# Mutating a nanobody against an SCP2 domain-containing protein

The target, an SCP2 domain-containing protein from Streptomycetaceae: MSLSSAHVTEAVAAAAEKSPEWRAAGATVRLVLTDLDTEVTLDAEGRPTTEEPAQVLRVSWSDLRDLTAGRRSFLRTVTSKRLSARGPVMQTFAVGQALATLSLDH

The starting nanobody: EVQLLESGGGEVQPGGSLRLSCAASGFTFSNKITSWYRQAPGKQREWVSTIFRNGGTMYAESVKGRFTISRDNAKNTLYLQMSSLRAEDTAVYYCAKLELPSGDRQYFSGIKIYWGQGTLVTVKP

The site combines a target strand running from Ser84 to Pro88 with helical, largely hydrophobic surface that includes Leu75, Val78, Val89, Met90 and Phe93. The starting binder meets it with CDR2, CDR3 and several framework residues. Numbering is sequential along each chain and follows no antibody scheme.

Every structure and binding outcome here comes from computation, and none is measured. Each trial is compared with the baseline, the best design up to that point.

## CDR2 and CDR3 across the site

Q: In trial 1, is F52L+G110I a neutral change for binding?

A: No, it is predicted to be detrimental, and the baseline stays. In CDR2, Phe52 rests against target Val89, Met90 and Phe93, while Gly110 in CDR3 grazes target Val78 and Lys81. The variant cannot be placed reliably, so its contacts are unknown and neither mutation can be singled out.

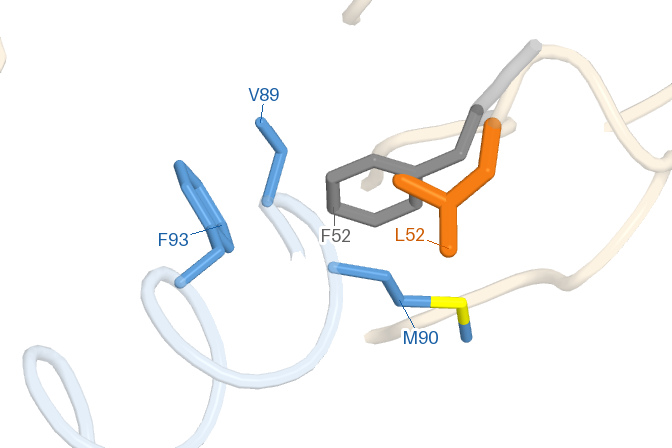
F52L laid onto the baseline's pose, with the old side chain gray, the new one orange, and target Val89, Met90 and Phe93 blue. Here and below, any dashes link polar atoms that lie close in one sampled model; the discussion ignores those that don't recur across predictions.

Q: In trial 2, does R105Y+Q106F impair binding?

A: No, predicted binding improves, and this becomes the baseline. The binder's Arg105 and Gln106 hardly reach the target. Tyr105 now lies along target Arg86, Gly87 and Pro88. Phe106 meets target Ala85, Arg86, Val89, Thr92 and Phe93, and forms a backbone hydrogen bond with Gly87. Nearby, binder Phe108 trades target Phe74 and Val78 for Val56 and Arg58. The two new rings probably bury more surface than the flexible polar side chains they replace.

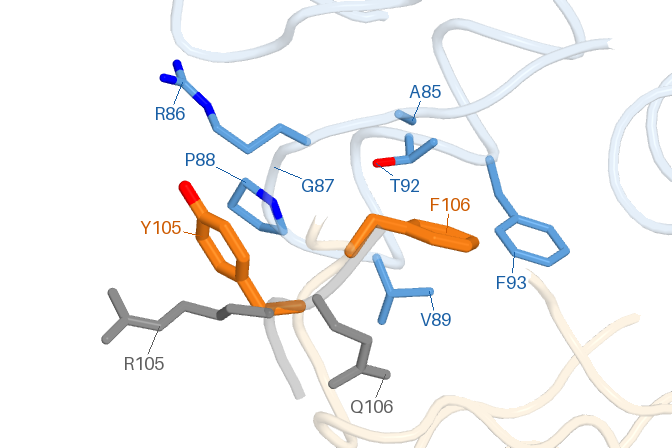
R105Y+Q106F beside target Ala85 through Val89, Thr92 and Phe93.

Q: In trial 3, is the S109D variant a poorer binder than the baseline?

A: No, it is predicted to be a better one, and it is carried forward. Binder Ser109 has no consistent contact, and Asp109 only brushes target Ala85. The benefit may be indirect, since binder Phe106 gains contact with target Val78, and binder Ile111 with target Thr79.

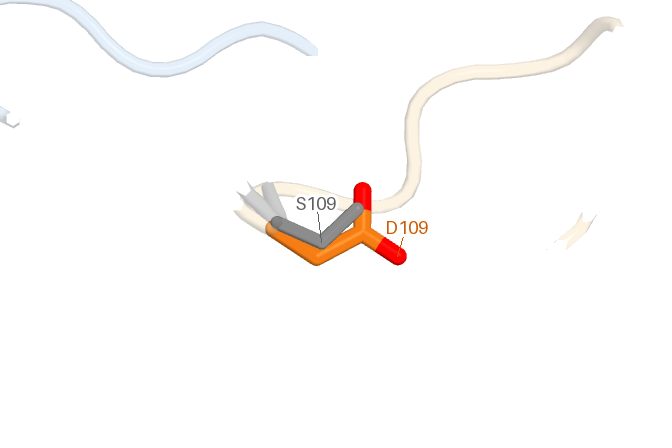
S109D, with no target residue close enough to be drawn.

## CDR3 along the target strand

Q: In trial 4, what is the verdict on D104N+F108A?

A: Unfavourable, with far weaker predicted binding, so the pair is dropped. Binder Asp104 makes a backbone hydrogen bond with target Val89, which Asn104 lacks here. Binder Phe108 covers target Val56, Arg58 and Ser84 through Arg86, and bonds to the Ala85 backbone, whereas Ala108 merely skims target Val78. Either mutation could account for the loss.

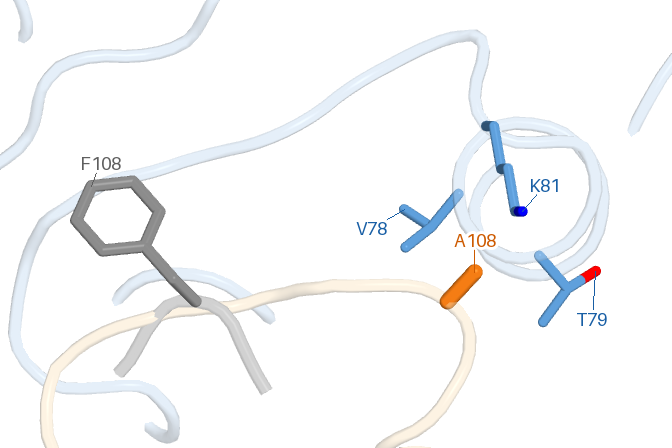
F108A near target Val78, Thr79 and Lys81, with the old binder laid onto the new pose.

Q: In trial 5, does Y107S reduce affinity?

A: Yes, predicted affinity falls sharply, and Tyr107 stays. The tyrosine only lightly touches target Ala85 and Arg86, and serine still brushes Ala85. However, binder Tyr105 loses target Arg86, and binder Phe108 loses target Val56 and Arg58. Tyr107 may help hold the loop in a shape that positions these neighbours.

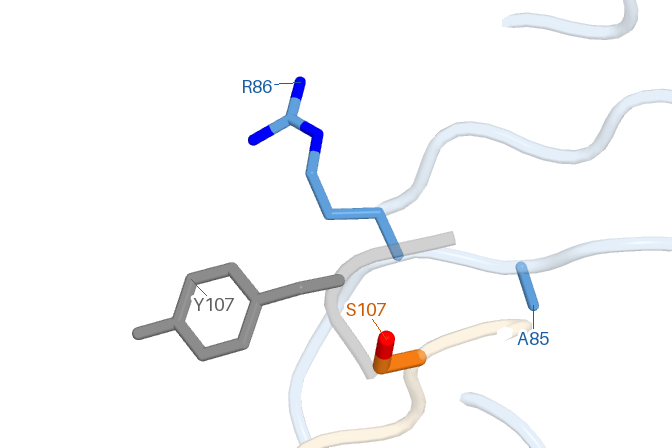
Y107S beside target Ala85 and Arg86.

## CDR3 beside the target's Leu75 helix

Q: In trial 6, would F108A+I111L bind less well than the baseline?

A: Yes, it is expected to bind far less well and is set aside. Binder Leu111 meets target Val78 and Thr79 just as isoleucine does. Ala108 keeps only target Ser84 among the ring's partners and loses the backbone bond to Ala85. The contacts point toward position 108, though this pair alone cannot settle that.

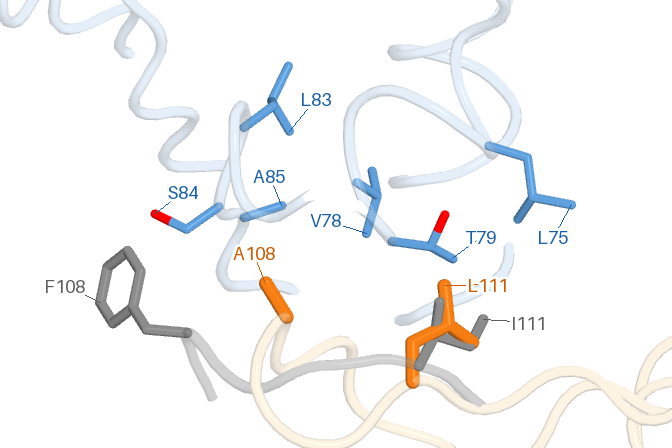
F108A+I111L near target Leu75, Val78, Thr79, Leu83, Ser84 and Ala85, with the old binder laid onto the new pose.

Q: In trial 7, is I113N neutral for binding?

A: No, it is predicted to be strongly detrimental and is discarded. Binder Ile113 sits against target Leu75 and Thr79, while Asn113 leaves Leu75 and scarcely reaches Thr79. A polar amide is probably a poor partner for the target's nonpolar leucine.

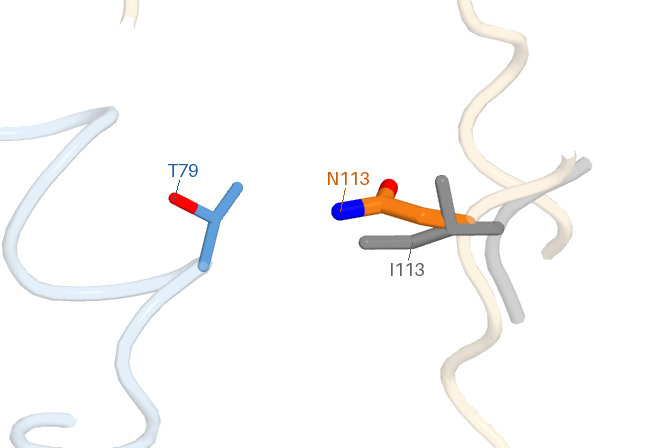
I113N beside target Thr79, with the old binder laid onto the new pose.

## Where the target strand meets the helices

Q: In trial 8, does F106Q impair binding?

A: Yes, modelled binding is severely impaired, so Phe106 stays. Its ring spans target Val78, Ala85, Val89, Thr92 and Phe93. Glutamine rests only on target Arg86 and lacks the backbone bond to Gly87, while binder Phe108 slips off target Val56, Arg58 and Ser84. This reversal isolates one mutation from trial 2 and suggests that Phe106 anchors the loop in hydrophobic surface.

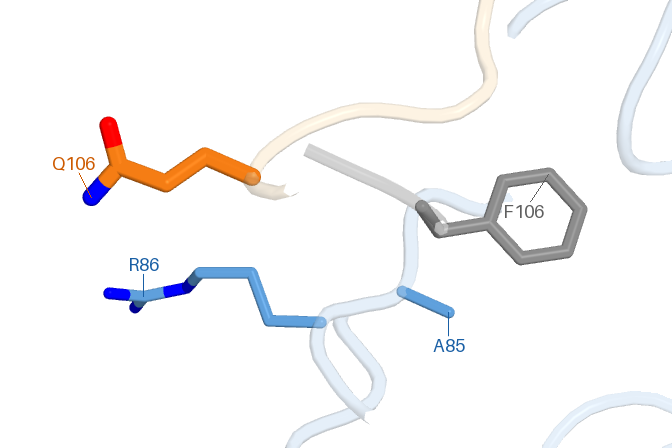
F106Q beside target Ala85 and Arg86, with the old binder laid onto the new pose.

Q: In trial 9, is D104Y+Y105I a poorer binder than the baseline?

A: Yes, it is predicted to be far poorer and is not kept. In the baseline, Asp104 bonds to the backbone of target Val89, and Tyr105 covers target Arg86 through Pro88. No dependable arrangement emerges for the variant, so contacts cannot explain the loss or divide it between the mutations.

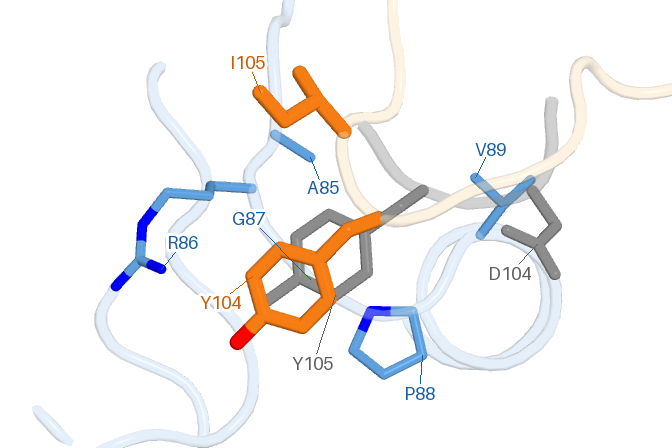
D104Y+Y105I with target Ala85 through Val89.

Q: In trial 10, what is the verdict on Y107D?

A: Unfavourable, with weaker predicted binding, and the baseline holds. Binder Asp107 settles against target Arg86, which tyrosine only grazes. Although those charges are complementary, binder Leu98 and Phe106 lose target Phe93, which instead meets binder Trp47 and Thr50. Binder Met58 also loses target Met90. The wider rearrangement may outweigh the local gain.

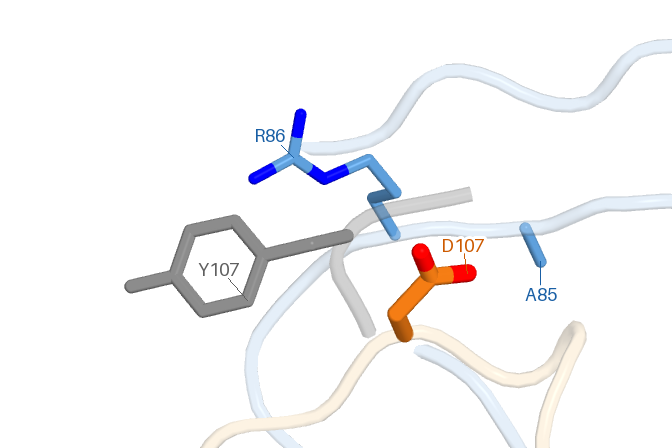
Y107D beside target Ala85 and Arg86.

Q: In trial 11, does F108W reduce affinity?

A: Yes, computed affinity drops steeply, and Phe108 is retained. Tryptophan keeps contact with target Ala85 but loses the backbone bond, and exchanges Val56, Arg58, Ser84 and Arg86 for Phe74, Val78 and Thr92. Binder Phe106 also loses target Val78. The larger ring probably cannot fit where phenylalanine sits on the strands.

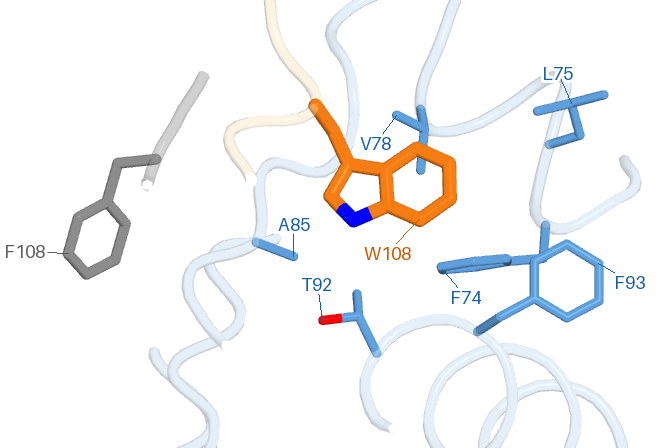
F108W among target Phe74, Leu75, Val78, Ala85, Thr92 and Phe93, with the old binder laid onto the new pose.

Q: In trial 12, would I111L alone bind less well than the baseline?

A: No, it is expected to bind about as well, and the baseline keeps Ile111. Both side chains lie against target Val78 and Thr79, as suits their similar size and hydrophobicity. This makes F108A the likely cause of the loss in trial 6.

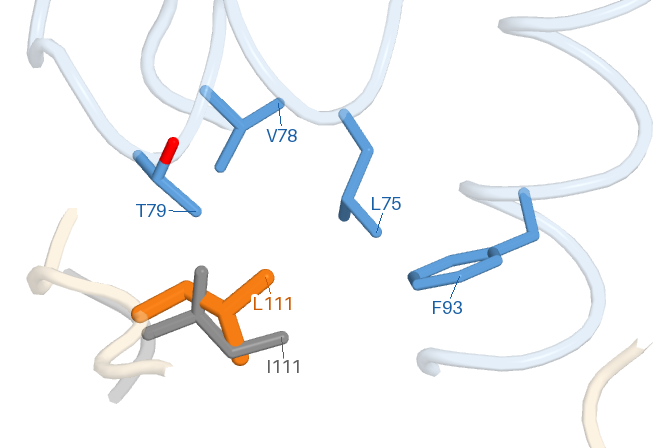
I111L near target Leu75, Val78, Thr79 and Phe93.

## CDR3 on either side of its Phe106

Q: In trial 13, is Y105L a neutral change?

A: No, it is predicted to do substantial harm and is dropped. Binder Tyr105 lies over target Arg86, Gly87 and Pro88, whereas leucine only skims the latter two. Binder Phe108 also shifts from target Val56, Arg58 and Arg86 toward Val78. A broad, flat ring seems to cover this stretch better than a branched side chain.

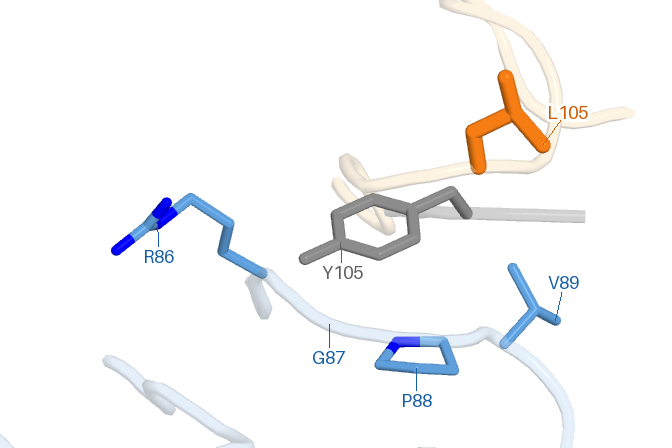
Y105L beside target Arg86, Gly87, Pro88 and Val89.

Q: In trial 14, does I113V impair binding?

A: No, predicted binding improves, and Val113 joins the baseline. Valine keeps isoleucine's contact with target Leu75 and gives up Thr79. Together with I113N, this suggests that nonpolar contact with Leu75 matters here, though the contacts do not explain why the smaller residue does better.

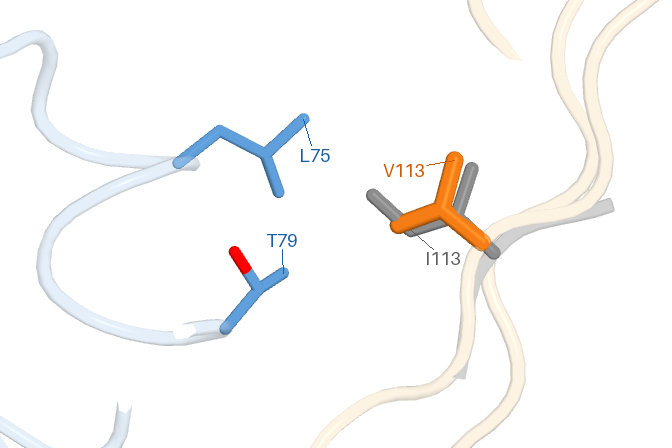
I113V beside target Leu75 and Thr79.

Q: In trial 15, does Y107S make the updated baseline a poorer binder?

A: Yes, it is again predicted to be far poorer and is rejected. Serine forms a hydrogen bond to the backbone of target Ala85, which tyrosine hardly touches. Yet binder Asp104 loses its backbone bond to target Val89, and binder Phe106 loses target Ala85 and Phe93. This again fits a loop-supporting role for Tyr107.

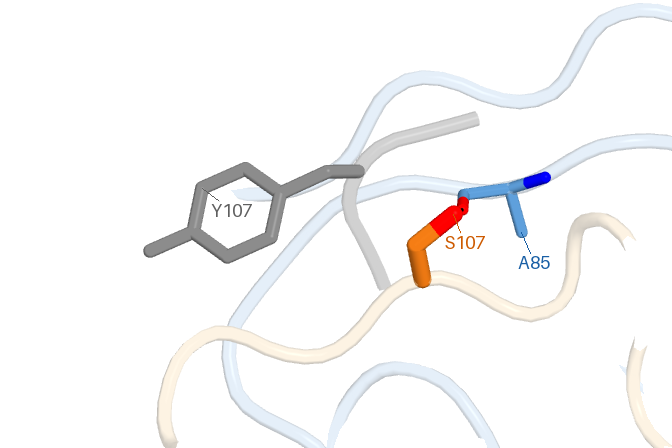
Y107S beside target Ala85.

Q: In trial 16, what is the verdict on D104N alone?

A: Unfavourable, with much weaker predicted binding, so Asp104 stays. The backbone bond to target Val89 survives, but binder Tyr105 loses target Arg86, and binder Phe108 loses target Val56 and Arg58. Aspartate's charge may help set the loop's shape. D104N could therefore also contribute to the loss in trial 4.

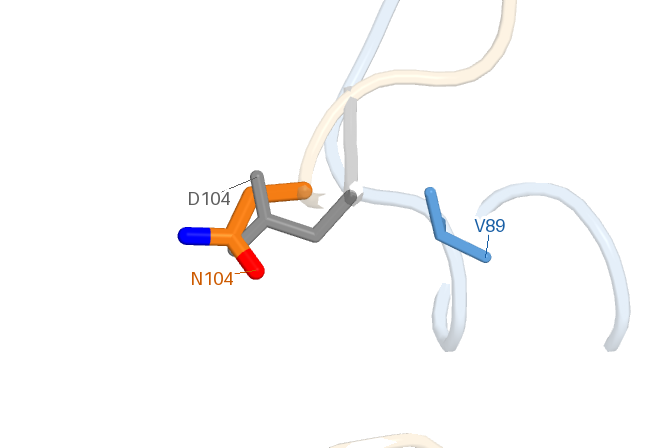
D104N beside target Val89.

## The whole interface

The best design carries R105Y+Q106F+S109D+I113V. It is predicted to bind far better than the start, with a confidently modelled interface.

Its sequence: EVQLLESGGGEVQPGGSLRLSCAASGFTFSNKITSWYRQAPGKQREWVSTIFRNGGTMYAESVKGRFTISRDNAKNTLYLQMSSLRAEDTAVYYCAKLELPSGDYFYFDGIKVYWGQGTLVTVKP

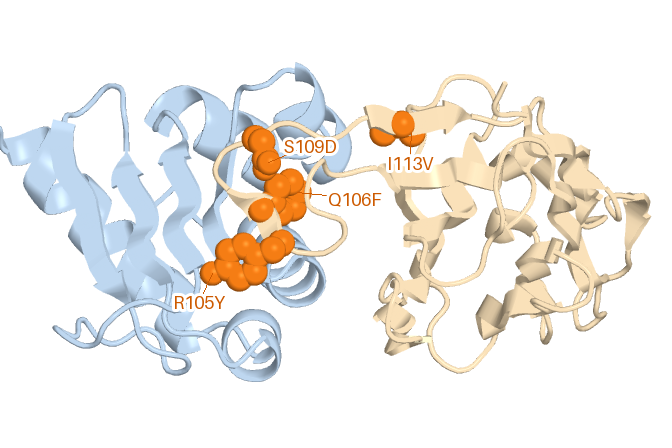
The final complex, with the target pale blue, the binder pale orange, and the side chains changed by R105Y+Q106F+S109D+I113V as orange spheres.

The predictions favour a CDR3 that lays aromatic rings along the target strand and makes backbone hydrogen bonds to target Ala85, Gly87 and Val89. In the binder, Tyr105 covers the strand's end, Phe106 reaches the hydrophobic helical surface, and Phe108 extends across the strands. Asp104, Tyr107 and Asp109 are also favoured despite little direct side-chain contact, perhaps because they support the loop.

Against the target's Leu75 helix, the predictions favour aliphatic binder residues: isoleucine or leucine at 111, and valine at 113. Binder Phe52 and Met58 cover target Met90 and Phe93, and framework Tyr37 and Trp115 meet target Leu75, although no trial tests these individually.

The binder changes to avoid, by these predictions, are leucine at 105, glutamine at 106, alanine or tryptophan at 108, and asparagine at 104 or 113. Serine and aspartate at 107 are also disfavoured, even when they make a new contact of their own.